Antibody binding to a DUF4325 domain-containing protein

A phenylalanine projects from a helix of our target, a DUF4325 domain-containing protein from Fusobacteriia, amid polar and charged neighbors. The binder is an antibody Fv. All structures and outcomes here come from computation rather than experiment.

Target sequence: MHIIVKNFLELGRDVLYSNIKRNFEKGKKLVLDFRGIDEIDEEFLGETLGRVIEEHNFQAISTQINFINVNNDIKKSIKKLI

Starting binder: VH: DVKLVESGGGLVKLGGSLKLSCAASGFTFNEYLMSWVRQTPEKRLELVAVIMANSFLDYYPDTVKGRFTISRDNAQNTLYLQMSSLKSEDTALYYCARGTDLPITALEYWGQGTTLTVSS VL: DVVMTQTPLSLPVSLGDQASISCRSSQSVVSTGGNNYLHWYLQKPGQSPKLLIYKASNRASGVPDRFSGSGSGTDFTLKISRVEAEDLGVYFCSQDLYKLITFGGGTKLEIK

Structure prediction before any mutation:
Amino acid sequence: MHIIVKNFLELGRDVLYSNIKRNFEKGKKLVLDFRGIDEIDEEFLGETLGRVIEEHNFQAISTQINFINVNNDIKKSIKKLI
Amino acid sequence: DVKLVESGGGLVKLGGSLKLSCAASGFTFNEYLMSWVRQTPEKRLELVAVIMANSFLDYYPDTVKGRFTISRDNAQNTLYLQMSSLKSEDTALYYCARGTDLPITALEYWGQGTTLTVSS
Amino acid sequence: DVVMTQTPLSLPVSLGDQASISCRSSQSVVSTGGNNYLHWYLQKPGQSPKLLIYKASNRASGVPDRFSGSGSGTDFTLKISRVEAEDLGVYFCSQDLYKLITFGGGTKLEIK
Repeated sequence: MHIIVKNFLELGRDVLYSNIKRNFEKGKKLVLDFRGIDEIDEEFLGETLGRVIEEHNFQAISTQINFINVNNDIKKSIKKLI
Repeated sequence: DVKLVESGGGLVKLGGSLKLSCAASGFTFNEYLMSWVRQTPEKRLELVAVIMANSFLDYYPDTVKGRFTISRDNAQNTLYLQMSSLKSEDTALYYCARGTDLPITALEYWGQGTTLTVSS
Repeated sequence: DVVMTQTPLSLPVSLGDQASISCRSSQSVVSTGGNNYLHWYLQKPGQSPKLLIYKASNRASGVPDRFSGSGSGTDFTLKISRVEAEDLGVYFCSQDLYKLITFGGGTKLEIK
């Protein structure tokens, strides 16, 4: 499952969270694609990806989600959530 | 079948360096989190490094942070542990381990281990 | 770090006895999703650890139903209803709720 995060910045936090959660809990491998994003609101990231992380554990997230097109600033923000 | 085979252990002097390898087969290596877990002579199990799929992030306990580096070569299905500034408390049997998919996330697959002995 | 404390350290039994091993964590190992990230391993002499029970109460593939796990939060128990010779070895509990996995000190199950 391929999720382009930029497409959800306008759709809202709950829509992105629900898409990640639904596909993750079905056991599907996810690709979270940060193309076109130079900076991301840490609260947005926390209320989406961060909520899914807290509902499970590090090993599950690390196994099921692949992060691509992530610059160093976004990588640091993801590291804080994990 | 998932198979993990560690190698590269040996006898090393205090302050020395050594690189361990783990050959992986039977699964899509680049999709999995990989770990190094050591068992001390006192039989205690300790995680020493973990690396996410595609080397996205890696983590270490404070006991080895700055001295150990985990890495992976996804083209050769091989996990590595570079150890430096070795101390006597690093003497242990070193296991390569992989978690499993949902709903099991635990370390289900372990190799046979490779022994590091640090002599004074 | 989450400290995992196992009791007893040694458990001598006769074959056919029931055995019970306790594991206590210094912090809760329950995710906000309600899963107990507490696992049990058996290490037989000369072998690597083998997963027995995952997420407190679920048997791993191929594990006989005489093994059962229970507990929640910080207090967990592994029970063996009738010990067989193949069950002898060292049992470890482990938590992996947090990214740095920690293990209990082990419980050696041995014949009296």

Numbering runs sequentially along each chain. That phenylalanine, target Phe58, initially lies against heavy-chain Leu33, Val50, Met52 and Tyr59 and light-chain Lys99. Each candidate is built on and compared with the incumbent, the best design so far, and is discarded unless it improves on it.

With heavy-chain N54T and light-chain L97F, predicted association deteriorates. In CDR-H2, threonine keeps asparagine's hydrogen bond to target Asn66 and adds packing on target Phe67. In CDR-L3, phenylalanine rests on target Asn57, which leucine only grazed. However, heavy-chain Phe56 loses its backbone hydrogen bond to target Lys75.

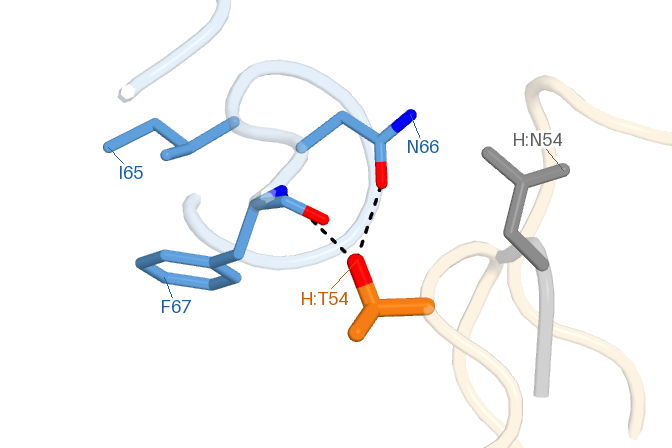
Heavy-chain N54T near target Asn66 and Phe67, with the old binder overlaid on the new pose (old side chain gray, new orange, target residues blue). In every panel, a dashed line is a polar contact in that particular model; the discussion ignores those that don't recur across predictions.

Light-chain Y37H sharply reduces modelled engagement. This CDR-L1 tyrosine lies against target His56 and Asn57, and histidine yields no reliable pose. The smaller, more polar ring may support this loop less well.

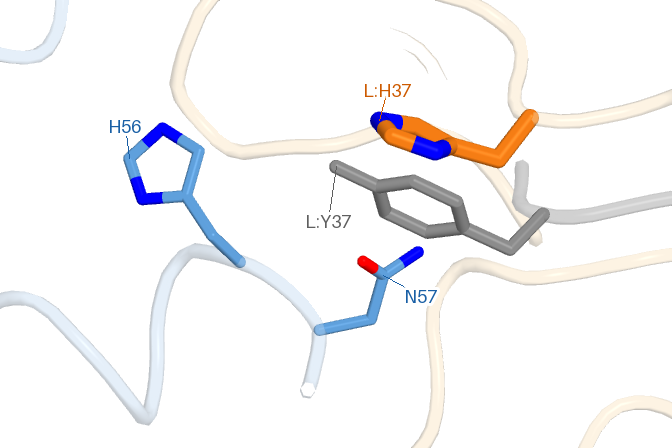
Light-chain Y37H with target His56 and Asn57.

For heavy-chain L57D and L102V, little effect on affinity is expected. Aspartate in CDR-H2 trades leucine's packing on target Lys75 for a salt bridge with target Lys79. In CDR-H3, the shorter valine still reaches target Phe24, Ala60 and Gln64. The incumbent stays.

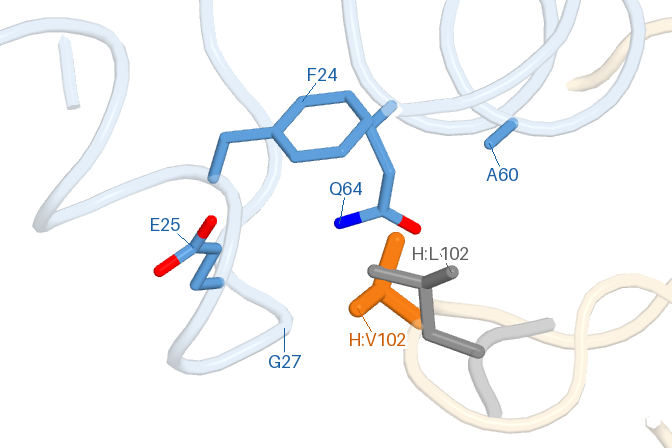
Heavy-chain L102V with target Phe24, Ala60 and Gln64.

Light-chain Y98G and K99P, in CDR-L3, are predicted to be favorable. The tyrosine had no stable contact, and glycine just brushes target Phe58. Proline gives up lysine's hydrogen bond to the backbone of target Ile82 but packs on both Phe58 and Ile82, plausibly a better match for these nonpolar residues. Both changes enter the incumbent.

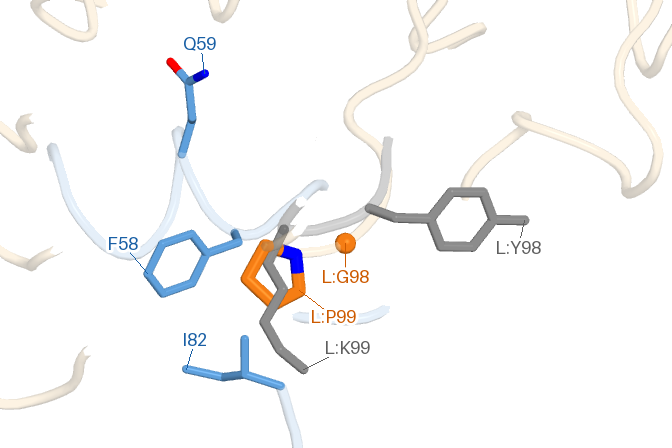
Light-chain Y98G and K99P with target Phe58, Gln59 and Ile82.

Introducing light-chain S31H and G98W greatly lowers predicted affinity, leaving no dependable pose. The CDR-L1 serine had hydrogen-bonded to the backbone of target Glu55, and the glycine sat near target Phe58. Either larger side chain could crowd the interface.

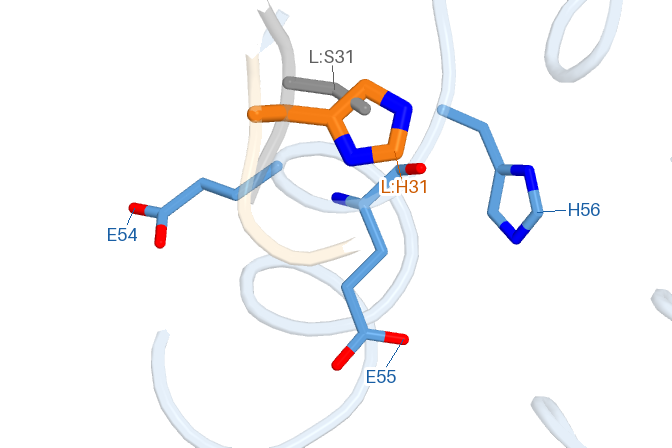
Light-chain S31H with target Glu54, Glu55 and His56.

I read heavy-chain I104Y as a predicted gain for binding. This CDR-H3 isoleucine made no lasting contact. Tyrosine packs on target Ala60, Thr63 and Gln64 and forms a backbone-to-backbone hydrogen bond with Ala60, while heavy-chain Gly99 gains a backbone bond to target Gln59. The broad ring probably covers helix surface that isoleucine missed. This becomes the incumbent.

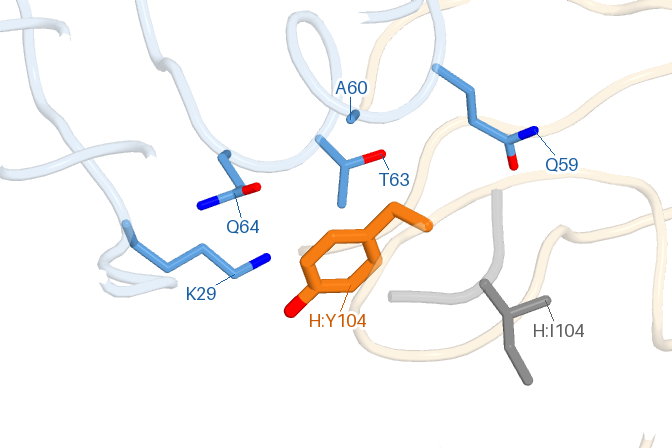
Heavy-chain I104Y near target Ala60, Thr63 and Gln64, with the old binder overlaid on the new pose.

With heavy-chain E31V and L57P, modelled association deteriorates badly. Valine in CDR-H1 loses glutamate's backbone hydrogen bond to target Lys29. Proline keeps contact with target Lys79 but not Lys75, and neighboring heavy-chain Phe56 leaves target Phe67 and Val70. Proline may distort CDR-H2, although either change could be responsible.

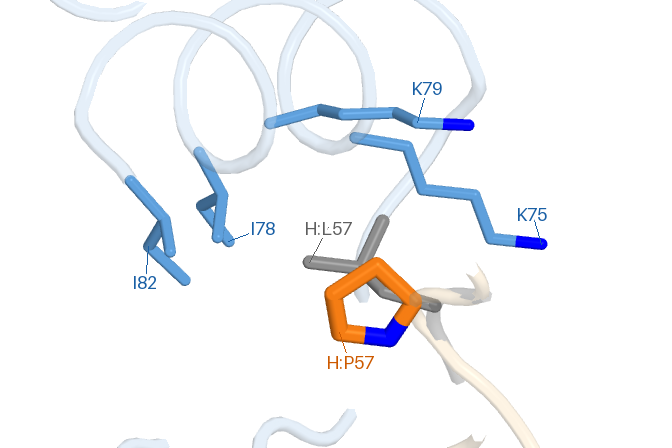
Heavy-chain L57P with target Lys75, Ile78 and Lys79.

Heavy-chain Y104G with light-chain G98Y leaves predicted engagement far below the incumbent's. Glycine forfeits the ring's packing on target Ala60, Thr63 and Gln64, and the restored light-chain tyrosine only skims target Gln59. Heavy-chain Gly99 and Ala106 also lose their backbone bonds to Gln59.

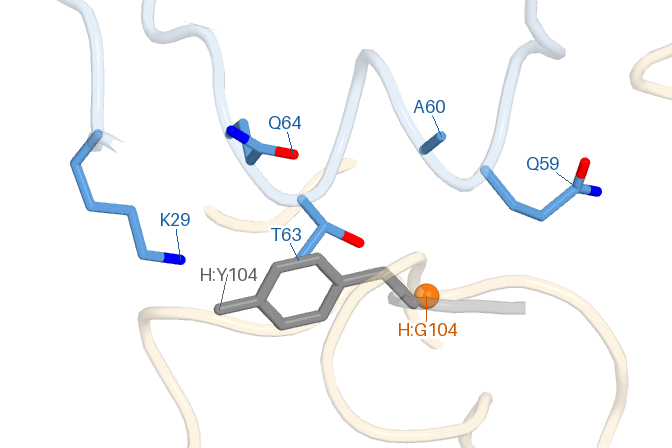
Heavy-chain Y104G with target Ala60, Thr63 and Gln64.

For heavy-chain L33P and light-chain G33L, the expected effect on affinity is beneficial. Proline in CDR-H1 lies against target Gln59, Ser62 and Thr63, where leucine touched Phe58 and Gln59. The CDR-L1 leucine replaces glycine's backbone bond to target Glu55 with packing, and heavy-chain Glu31 now forms a salt bridge with target Lys29. Both changes are carried forward, their contributions unresolved.

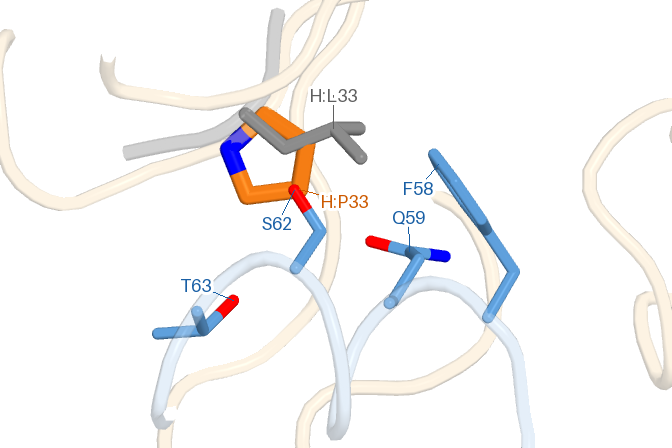
Heavy-chain L33P with target Gln59, Ser62 and Thr63.

Light-chain Y37T is predicted to be strongly unfavorable. Threonine still touches target Asn57, but the backbone bonds from heavy-chain Gly99 and Ala106 to target Gln59 disappear. Since histidine also fared poorly, tyrosine's bulk may help position the surrounding loops.

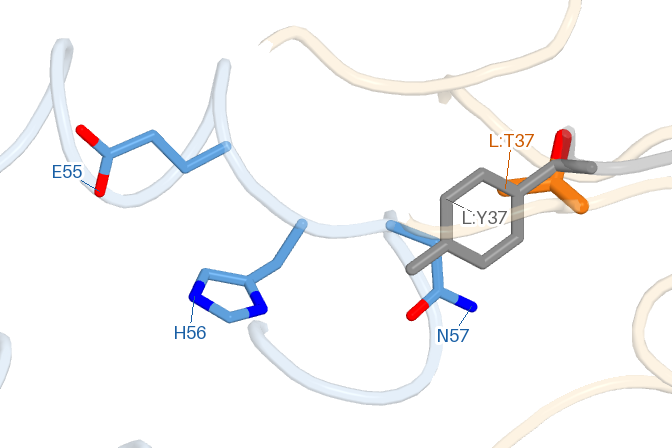
Light-chain Y37T with target His56 and Asn57.

Introducing heavy-chain L57Y and light-chain Y37E cuts computed affinity steeply. The new tyrosine leaves target Lys75 and reaches target Phe58 and Ile82, while heavy-chain Met52 and Tyr59 lose Phe58. Glutamate still touches target Asn57, but the earlier results make the missing light-chain ring a likely contributor.

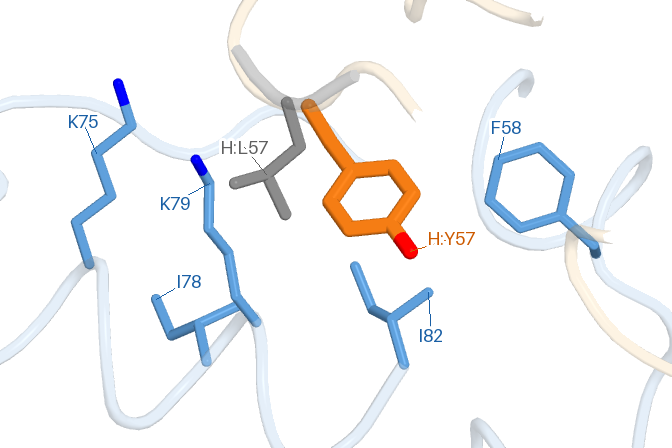
Heavy-chain L57Y with target Phe58, Lys79 and Ile82.

I take heavy-chain D58N and T105D as a large predicted loss. Asparagine keeps aspartate's backbone bond to target Lys79 but removes a negative charge near that lysine. The new CDR-H3 aspartate hydrogen-bonds to target Asn57, which threonine hardly touched. Yet heavy-chain Tyr104 and Gly99 lose backbone bonds to target Asn57 and Gln59, respectively.

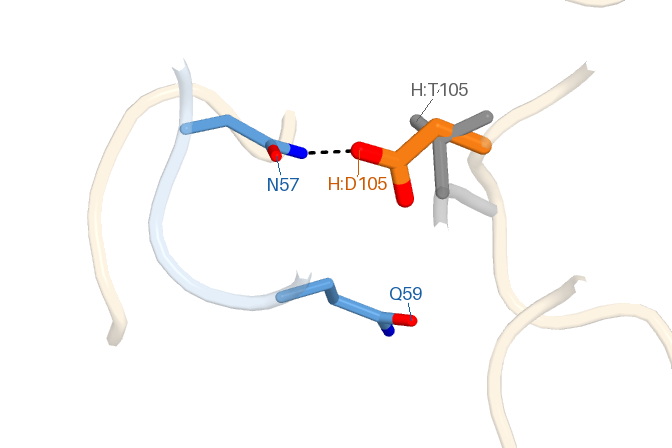
Heavy-chain T105D with target Asn57 and Gln59.

With heavy-chain F56I and light-chain D96G, predicted association falls drastically, and no trustworthy pose emerges. The phenylalanine had nestled among target Phe67, Val70, Lys75 and Ile78, while the CDR-L3 aspartate hydrogen-bonded to target Asn57 and Gln59. Losing either anchor might suffice.

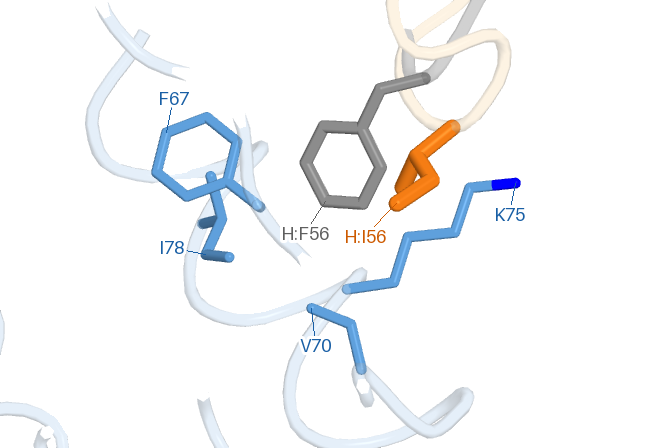
Heavy-chain F56I with target Phe67, Val70, Lys75 and Ile78.

Heavy-chain P103K markedly reduces modelled engagement. Proline only brushed target Asn57 and Ala60, and lysine finds no steady partner. However, heavy-chain Gly99, Tyr104 and Ala106 lose backbone bonds to target Gln59 or Asn57. Proline's rigidity probably holds CDR-H3 in shape.

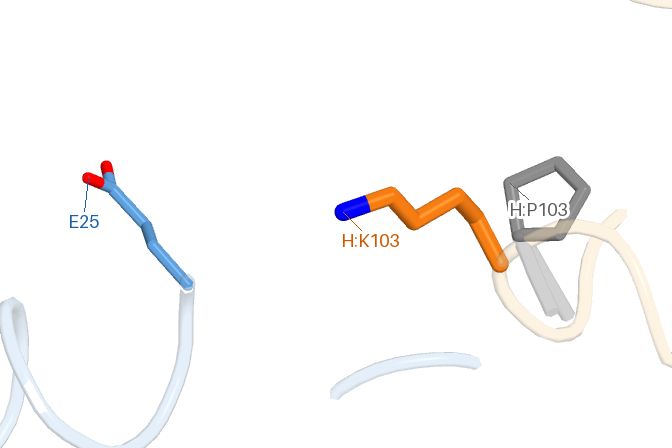
Heavy-chain P103K with target Glu25.

For heavy-chain F56E and Y59I, the expected effect on affinity is severely detrimental. Glutamate forms a salt bridge with target Lys75 but abandons target Phe67 and Ile78. Isoleucine keeps target Phe58 while losing tyrosine's contacts with target Lys79 and Ile82. One charge pair apparently cannot repay so much nonpolar packing.

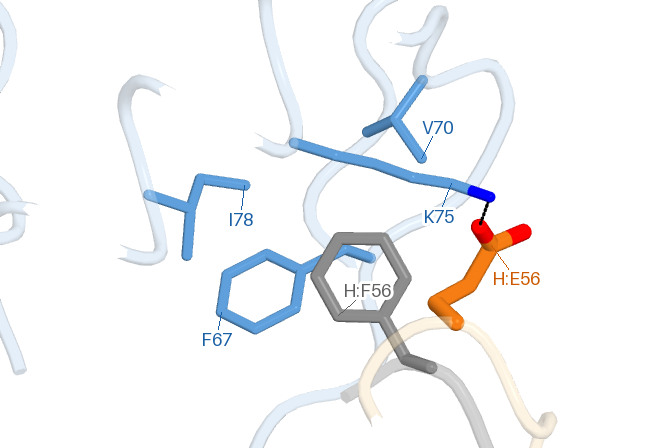
Heavy-chain F56E with target Phe67, Val70, Lys75 and Ile78.

Heavy-chain P33Q and light-chain L97Y are computed to be unfavorable. Glutamine hydrogen-bonds to target Ser62 and reaches Phe58, but loses proline's contact with Thr63. Tyrosine keeps leucine's backbone bond to target Phe58 and adds contacts with target Glu54, His56 and Asn57. These gains may be outweighed as heavy-chain Glu31 loses its salt bridge and heavy-chain Val50 leaves Phe58.

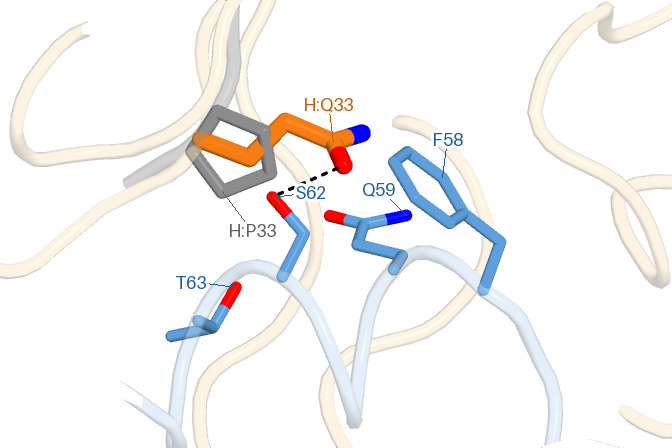
Heavy-chain P33Q with target Phe58, Gln59, Ser62 and Thr63.

Introducing light-chain L33N leaves predicted affinity about the same. Asparagine rests on target Glu55 as leucine did, suggesting that this contact does not require a hydrophobic side chain. The incumbent keeps leucine.

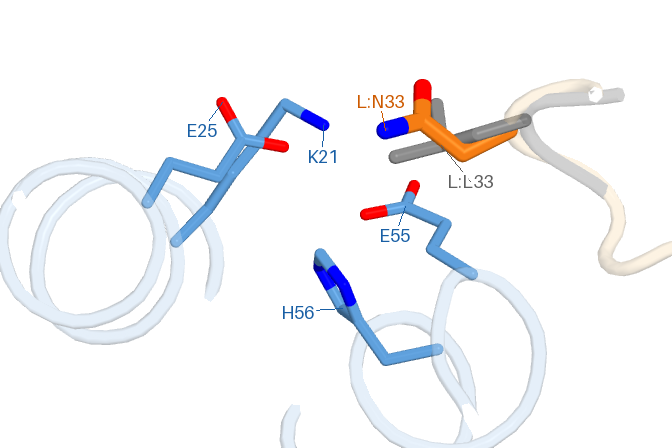
Light-chain L33N with target Glu55 and His56.

I see heavy-chain D58R and G99L as a major predicted loss, with no credible pose. The original residues made backbone hydrogen bonds to target Lys79 and Gln59, respectively. Arginine might repel the lysine, and leucine might crowd the close approach to the glutamine.

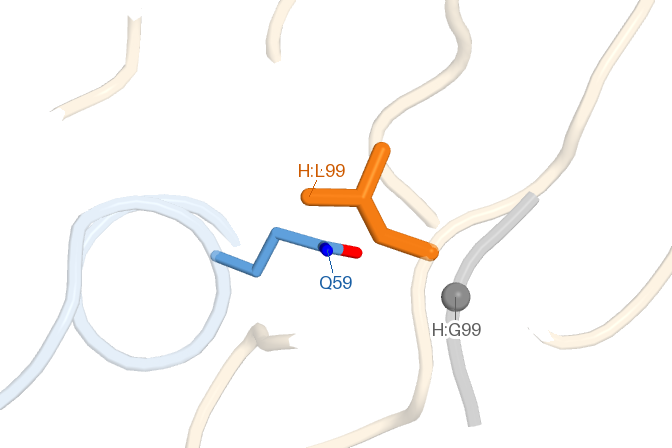
Heavy-chain G99L near target Gln59, with the variant overlaid on the earlier design's pose.

The best design overall carries heavy-chain L33P and I104Y with light-chain G33L, Y98G and K99P. It has a confidently modelled interface and is predicted to bind far better than the starting antibody.

Final binder: VH: DVKLVESGGGLVKLGGSLKLSCAASGFTFNEYPMSWVRQTPEKRLELVAVIMANSFLDYYPDTVKGRFTISRDNAQNTLYLQMSSLKSEDTALYYCARGTDLPYTALEYWGQGTTLTVSS VL: DVVMTQTPLSLPVSLGDQASISCRSSQSVVSTLGNNYLHWYLQKPGQSPKLLIYKASNRASGVPDRFSGSGSGTDFTLKISRVEAEDLGVYFCSQDLGPLITFGGGTKLEIK

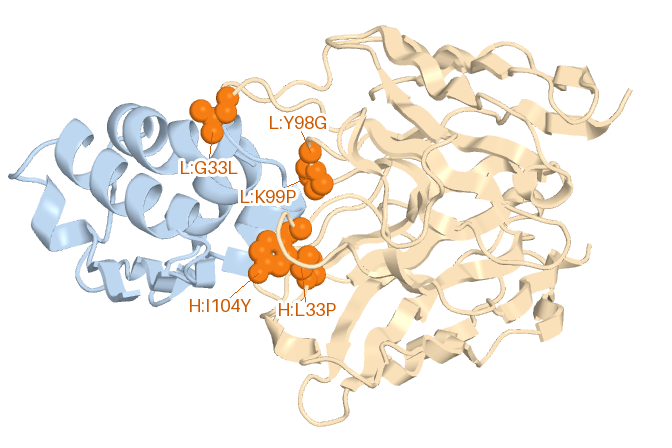
The whole final complex, with target pale blue, binder pale orange and side chains that differ from the start as orange spheres.

The predictions favor nonpolar surroundings for target Phe58, supplied by heavy-chain Val50, Met52 and Tyr59 and light-chain Pro99. They favor an aromatic heavy-chain Phe56 beside target Phe67, Val70 and Ile78, and heavy-chain Tyr104 across target Ala60, Thr63 and Gln64. The clearest single-change evidence supports that tyrosine, light-chain Tyr37 and heavy-chain Pro103.

Among polar contacts, the predictions favor CDR-H3 backbone bonds and light-chain Asp96 at target Asn57 and Gln59, light-chain Ser31 and Thr32 along the backbone of target Glu54 and Glu55, and heavy-chain Glu31 opposite target Lys29. Light-chain position 33 accepts leucine or asparagine. The models argue against shrinking light-chain Tyr37 or replacing heavy-chain Pro103 with lysine. More tentatively, since the evidence comes from paired changes, they disfavor bulk at light-chain Gly98 or heavy-chain Gly99, and trading aromatic packing for a salt bridge.